# Designing a minibinder for a carboxypeptidase regulatory-like domain

The target is a carboxypeptidase regulatory-like domain-containing protein from Planctomycetota.

Target: MSFKTYPTKVTITQKGQPLADASVTLHPLDPNGRGAQGKTDASGVAVMKSFGEGGAMAEGAMPGKYKVLVSKVLVPAGATATEGSDYDAAQSASADPYASAPKPLLPPKYNSWQQTPFECEVKESGPNEFTFDIPE

Starting binder: NNEEEEEEFFRFINHIEYLLNLAEQNGNEKLLERLIKVAAKALEEIEKKEDENDEEAATFREQVLFYIYQVMEELKKRRKKKRKKQ

A model of the two together, with the target as the first chain:
Amino acid sequence: MSFKTYPTKVTITQKGQPLADASVTLHPLDPNGRGAQGKTDASGVAVMKSFGEGGAMAEGAMPGKYKVLVSKVLVPAGATATEGSDYDAAQSASADPYASAPKPLLPPKYNSWQQTPFECEVKESGPNEFTFDIPE
Amino acid sequence: NNEEEEEEFFRFINHIEYLLNLAEQNGNEKLLERLIKVAAKALEEIEKKEDENDEEAATFREQVLFYIYQVMEELKKRRKKKRKKQ
């Protein structure tokens, strides 16, 4: 099976400043569509990727309309200070995945396809470059 | 009861995201490999819900696939650095 994607970039800012290391999700409005995923760099730019059958990765996104989700998860500063702590945390998550829930850095509505204010449309003609600002 | 299950599922996915991000930034190769296995098990559970036409589960599946991809790219980069030092 094949699916056709087109280069797609999403830029995220927060109060006008680039938002680095944020996860960007394109949630398709077409129930038969495929989503796209990216992570913002230091300039707030995410280069989107799509996953097909068997987890095969393709650059870009399929044409169509999307809701745009944004999340950023805090990684505690002390996580690397304890010898073996990464292994213990990984084993705890496997046995009890709810033992330590991370705190999101953004209001939850930006990571809800029903509540996000952001949407875009990827077109074959392009360019597919979108910018969204989180004003809070 | 369905609301509780959805909240637990969201917490589970966020926890996997956290651990994969932590392993990418601060983990060693063995931790990264182990976390791929944990994420693969999560993927199997998410795919069961996707077969039941749960659109939110489809998005979660793609999010987990992307995080696995990021961890694999980090492993690839670390292995390239080892070969250059040798």

Every structure and binding outcome here is a computed prediction, not a measurement.

## Along the three helices

Do K30->Y and L35->V make a better binder than the starting design, our first reference? No, they are predicted to be on par. Neither helix 2 position holds a steady target contact before or after, although the pose shifts.

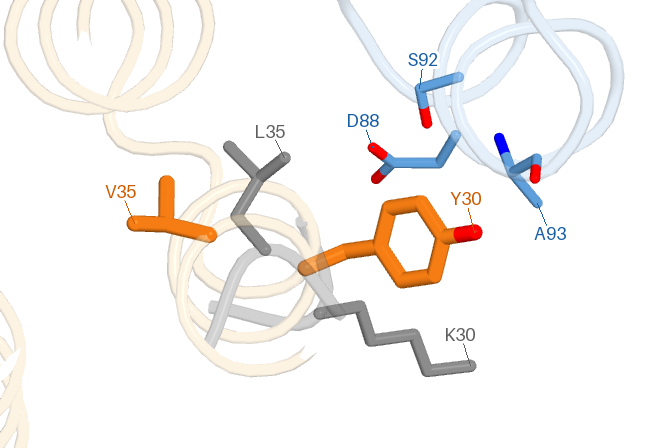
K30->Y and L35->V near target D88, S92 and A93, with the old binder laid onto the new pose (old side chains gray, new orange, target blue). Here and below, any dashes link polar atoms that lie close in one sampled model; only those that persist from model to model count as bonds in the text.

Would N2->E with T59->V bind more weakly or more strongly? Probably neither, the model says. Position 2 makes no steady contact. On helix 3, T59 hydrogen-bonds to target H27; the similarly sized valine packs against target H27 and L69 instead, apparently a fair exchange.

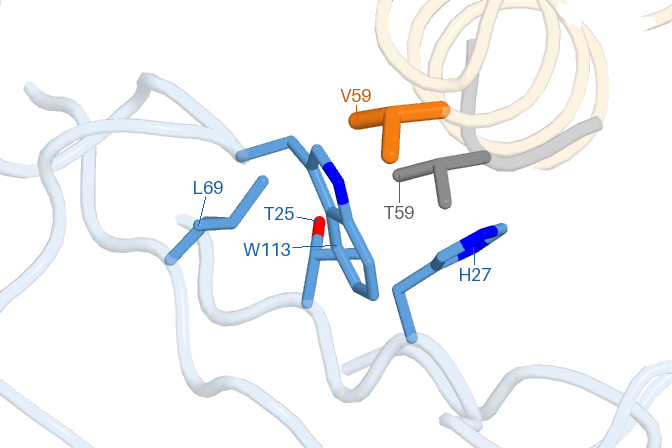
T59->V with target T25, H27, L69 and W113.

How do F9->L, L22->F, E24->D and L31->V affect recognition? Predicted recognition suffers, and no reliable pose emerges. Binder L22 had rested on target A79, and L31 on target D86 and Y87, while the other two contributed little contact. Resizing the leucines may spoil their fit, but this trial cannot single them out.

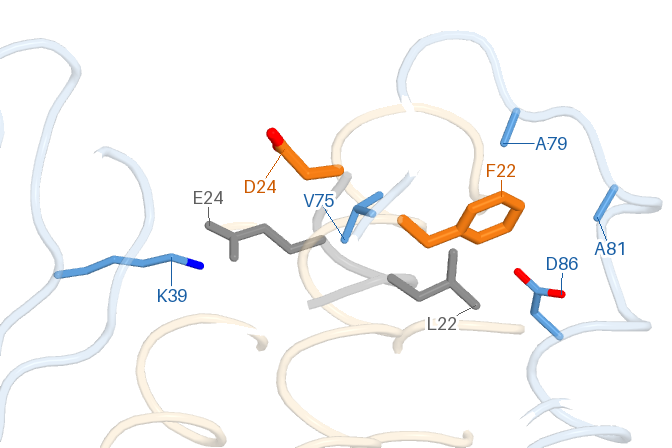
L22->F and E24->D with target K39, V75, A79, A81 and D86.

What is the predicted effect of E8->D, F9->Y, L65->F and Y69->W? Neutral. On helix 3, F65 keeps target F51 but loses G55, and W69 meets target K49, F51 and M57 just as tyrosine did. This largely hydrophobic patch seems to tolerate bigger rings. Binder D8 settles against target Y98, while position 9 stays unengaged.

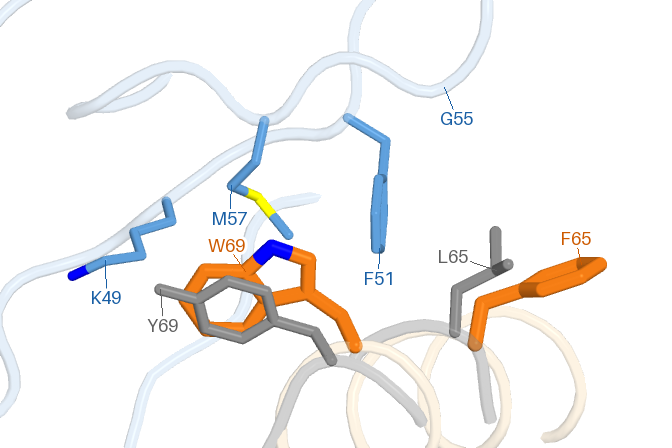
Y69->W and L65->F with target K49, F51, G55 and M57.

## Helix 3 and the target's strands

Is L22->G with E55->V a gain, a loss or neutral? Neutral, by prediction. Glycine gives up the packing on target A79, while valine turns a glancing glutamate contact into packing on target H27, P28 and P31. A loss and a gain may be cancelling.

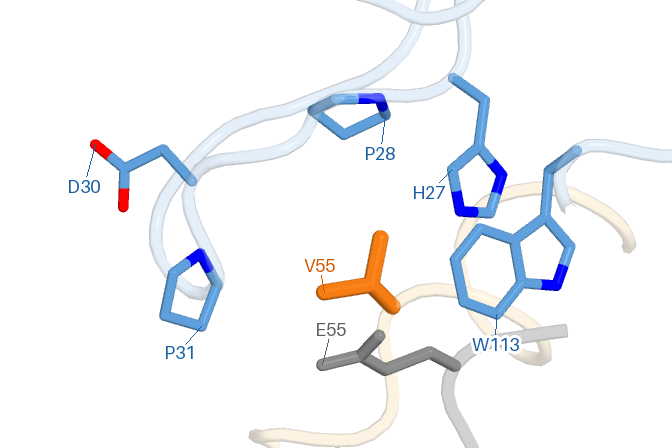
E55->V with target H27, P28, D30, P31 and W113.

Do Q25->I, L31->K, E62->R and Y67->S improve on the reference? No, the predicted binder is far poorer and cannot be placed with confidence. Binder E62 had hydrogen-bonded to the backbone of target G35, and Y67 to target S23. Arginine at 62 could be repelled by target R34, though the other substitutions may matter as much.

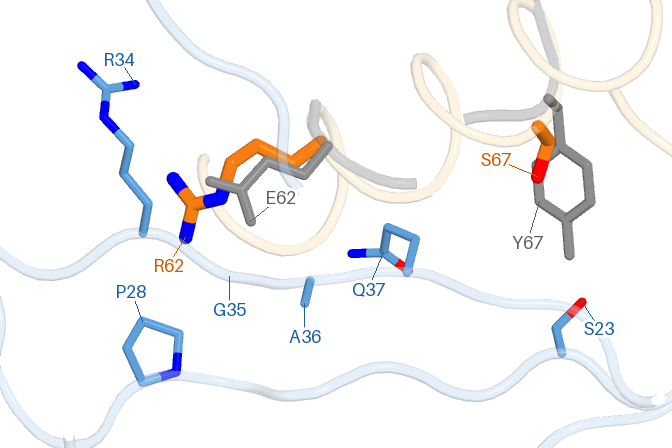
E62->R and Y67->S laid onto the earlier pose, with target S23, R34 and G35.

Would E8->R with F66->I weaken or strengthen binding? Weaken it greatly, the model predicts, leaving no dependable pose. Binder E8 only grazed target Y98, whereas F66 lay across target Q37, G38, K39 and F51. Glycine leaves room for a flat ring that branched isoleucine would struggle to mimic, so F66->I is the likelier cause.

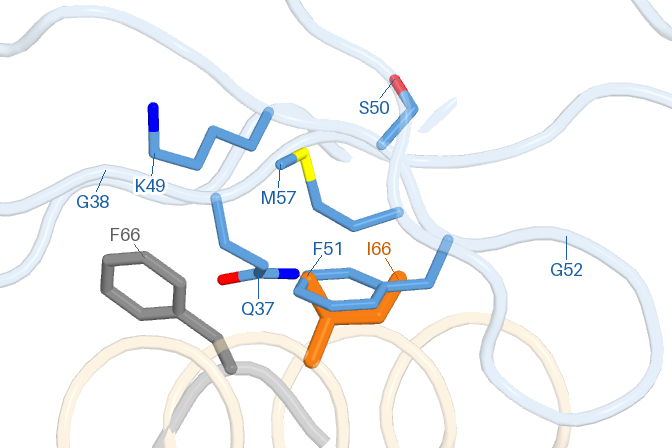
F66->I laid onto the earlier pose, with target Q37, G38 and F51.

What do E6->D and E55->L do to recognition? It is predicted to improve, and both enter the reference. Position 6 has no steady contact, but L55 packs on target P28 and P31, whose nonpolar rings plausibly suit leucine better than glutamate. Valine packed here too, though its partner L22->G may have masked any benefit. Binder L22 and N26 also gain contacts along the target's A79–A81 loop.

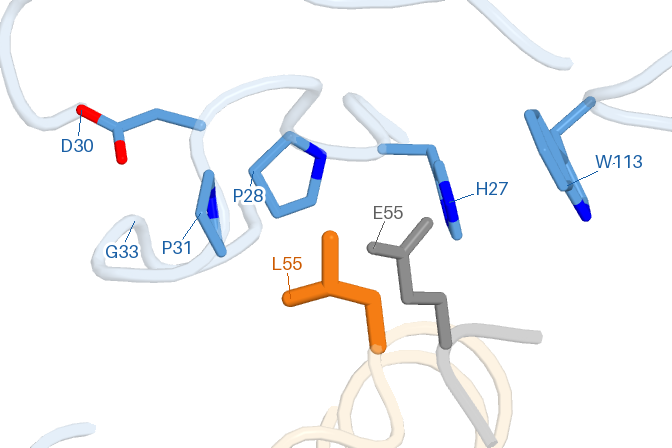
E55->L with target H27, P28, P31 and W113.

## Polar contacts and their neighbours

What is the predicted effect of E17->Q, N21->E, N26->L and L65->R? Strongly negative, with no trustworthy pose. The first three alter helix 1 residues that hydrogen-bond to target S23, K39 and the A79 backbone, respectively. The fourth puts a charge where leucine packed on target F51. Any of these could contribute.

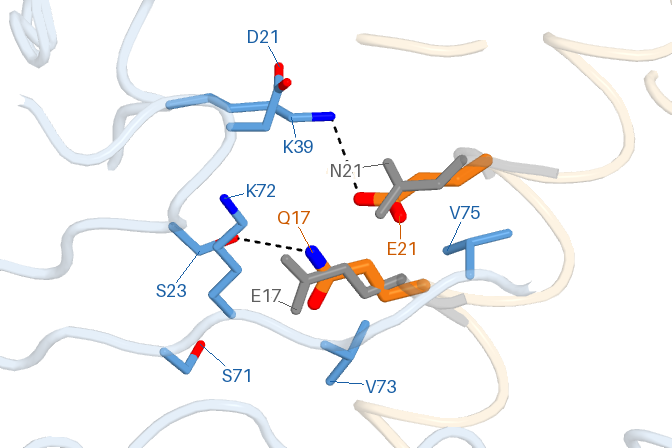
E17->Q and N21->E with target S23, K39, V73 and V75.

Gain, loss or neutral for E56->A with Q70->E? A predicted loss. Binder E56 hydrogen-bonds to target W113 and packs against it, while alanine is too short to do more than brush it. Position 70 loses only a faint contact with target K39, so the missing bond is the more plausible explanation.

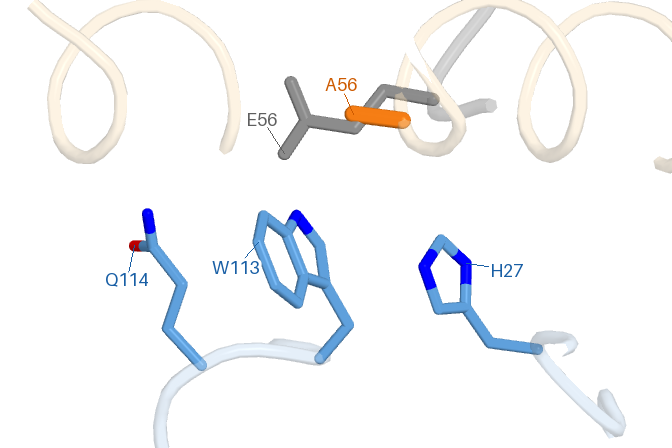
E56->A with target H27, W113 and Q114.

Is the binder better with R34->F and Y67->T? No, it is predicted to be much poorer, and its placement becomes uncertain. In the reference, binder R34 only skims target G84, and Y67 only skims target S23, so contacts explain little. Both variants with a small residue at 67 fare badly, hinting that its bulk supports the binder's fold.

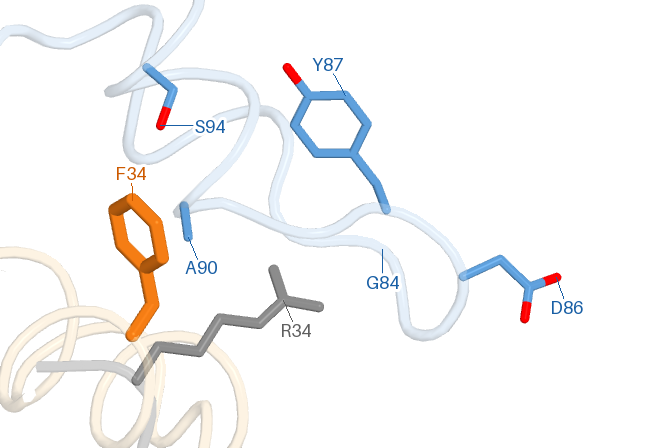
Binder R34->F with target G84, D86 and Y87.

Would F10->M, N14->E, K41->R and Y67->F bind more weakly or more strongly? Much more strongly, according to the model, and all four join the reference. On helix 1, flexible M10 packs on target N111, which phenylalanine hardly reached, and E14 keeps the position's contact with target V73. R41 and F67 make no steady target contact, so the tyrosine hydroxyl appears dispensable. These modest changes do not explain so large a gain.

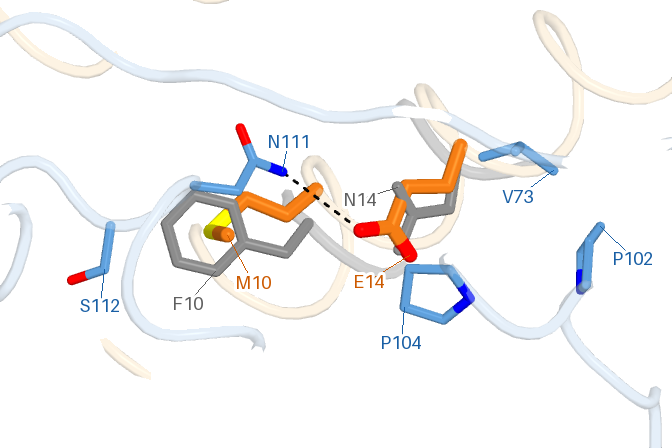
N14->E and F10->M with target V73, P102, P104 and N111.

## The target's loops and the interface edges

How does recognition respond to E45->R and A58->R? It improves in the prediction, and both are carried forward. Position 45 stays out of contact. Where A58 had no steady partner, arginine reaches the backbone of target P31 and G33, donating hydrogen bonds, and packs on target R34. Binder E62 also gains a salt bridge to that R34, perhaps offsetting the closeness of two positive charges.

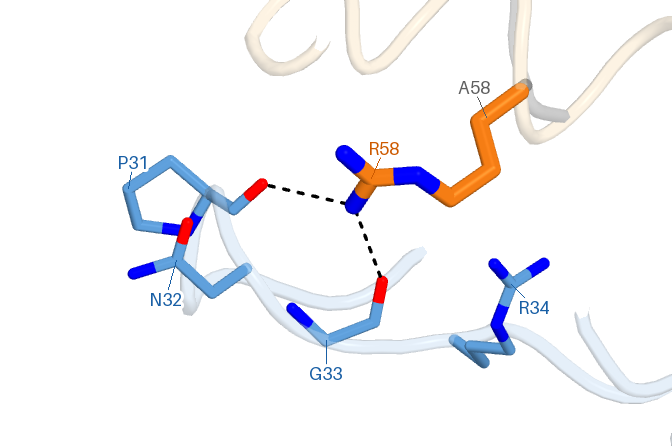
A58->R with target P31, N32, G33 and R34.

What is the effect of I13->V with Q25->R? Neutral, in the model. Position 13 has no steady contact. Position 25 trades a hydrogen bond to the backbone of target P76 for one to V75, plus a salt bridge to target D21. But the pose shifts and binder E17 loses its bond to target S23, which may cancel the benefit.

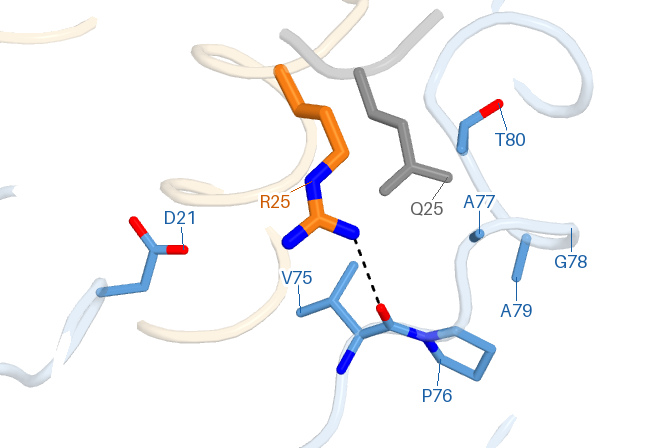
Q25->R with target D21, V75 and P76.

Is E17->L with N28->S a gain, a loss or neutral? The prediction is a loss. Leucine packs on target V73 but cannot hydrogen-bond to target S23, and binder Y18 loses its own contact with V73. Loop position 28 has no steady contact either way, which suggests the polar group at 17 matters.

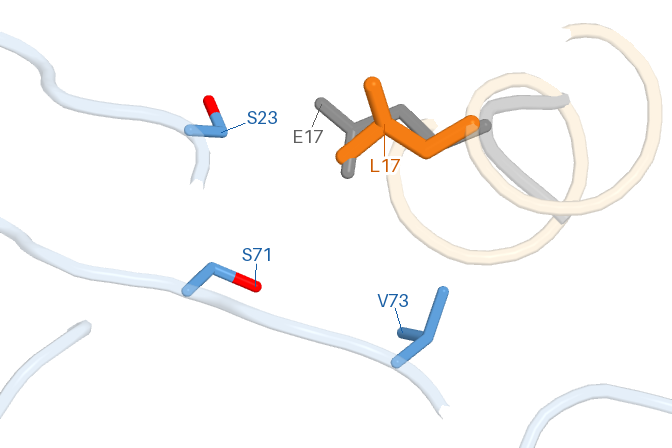
E17->L with target S23, S71 and V73.

Does N28->S with R61->K give a better binder? No, a poorer one is predicted. Binder R61 hydrogen-bonds to the backbone of target G52 and E53; lysine keeps the charge but holds no steady contact. The salt bridge from binder E62 to target R34 also goes. Arginine's forked tip seems important, although N28->S, which just grazes target E83, now features in two losses.

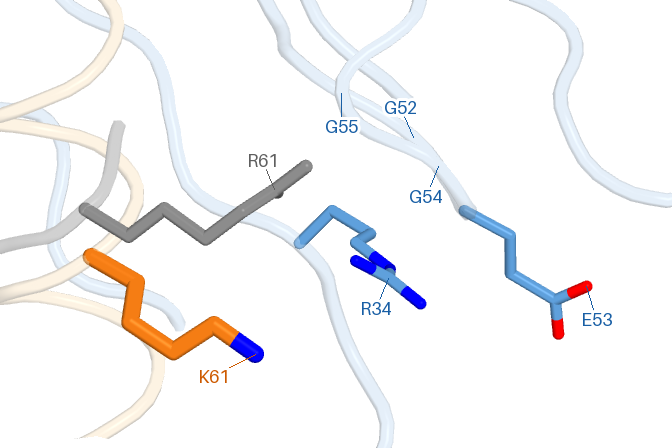
R61->K with target R34, G52 and E53.

Would T59->N with R61->H be weaker or stronger? Weaker, the model suggests. N59 keeps the hydrogen bond to target H27 but not the packing, and the shorter H61 loses the bonds to target G52 and E53. A second loss on replacing R61, this time without N28->S, strengthens the case for arginine.

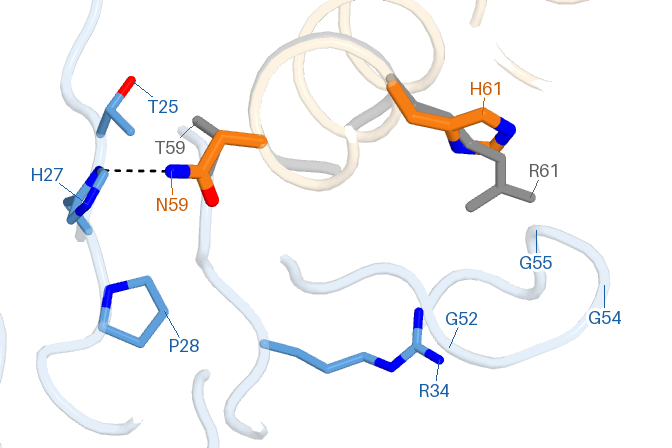
T59->N and R61->H with target H27, R34 and G52.

What do L31->A and T59->V mean for recognition? Predicted recognition is essentially unchanged. Binder A31 packs on target Y87, where leucine in this reference only brushed target A81. V59 again gives up the hydrogen bond to target H27 while packing against it, so that bond looks optional.

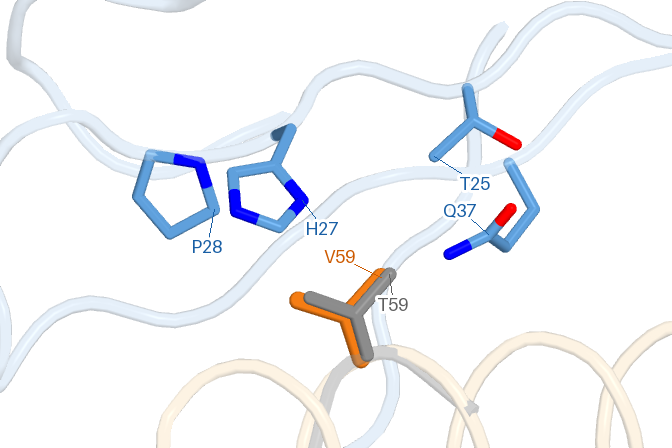
T59->V with target T25, H27, P28 and Q37.

How do E8->I and Q25->W affect predicted binding? Negatively. Position 8 has no steady contact. Tryptophan packs on target D21 and V75 but loses glutamine's bond to the backbone of target P76. As with arginine here, the pose shifts and binder E17 leaves target S23, now perhaps with no salt bridge at 25 to compensate.

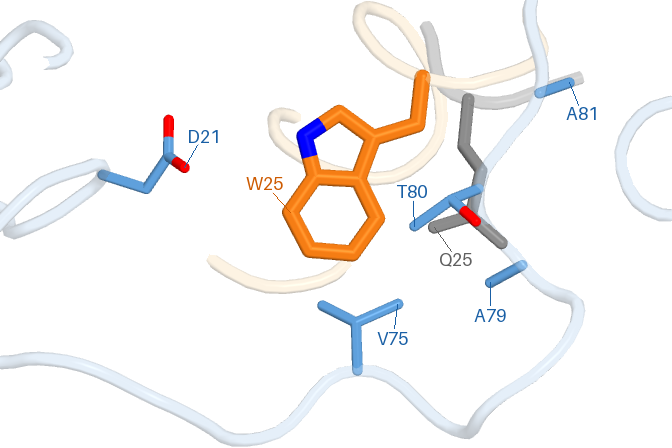
Q25->W with target D21, V75 and A79, the old binder laid onto the new pose.

## What this target wants

The best design carries E6->D, F10->M, N14->E, K41->R, E45->R, E55->L, A58->R and Y67->F. It is predicted to bind far better than the start, with a confidently modelled interface.

Final binder: NNEEEDEEFMRFIEHIEYLLNLAEQNGNEKLLERLIKVAARALERIEKKEDENDLEARTFREQVLFFIYQVMEELKKRRKKKRKKQ

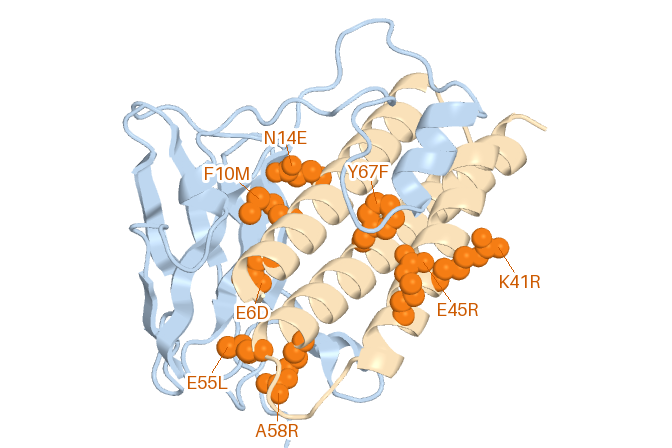
The final complex, with the target pale blue, the binder pale orange and side chains that differ from the start as orange spheres.

On helix 3, the predictions favor a flat ring at 66 over target Q37–K39 and F51, hydrophobic or aromatic residues at 65 and 69, and leucine at 55 against target H27 and P28. They also favor arginines at 58 and 61 to reach exposed loop backbone, and glutamates at 56 and 62 for target W113 and R34. Position 59 accepts threonine or valine, and 67 seems to need a ring, with or without a hydroxyl.

On helix 1, the favored design packs Y18 and L22 along the target's V73–A81 loop, with polar E17, N21, Q25 and N26 bonding to target S23, K39 and the loop's backbone.

The predictions argue against shrinking 56, 66 or 67, replacing R61, reversing the charge at 62, or trading the hydrogen bonds at 17 and 25 for hydrophobic bulk. Since every trial combines substitutions, these preferences for individual positions remain inferences.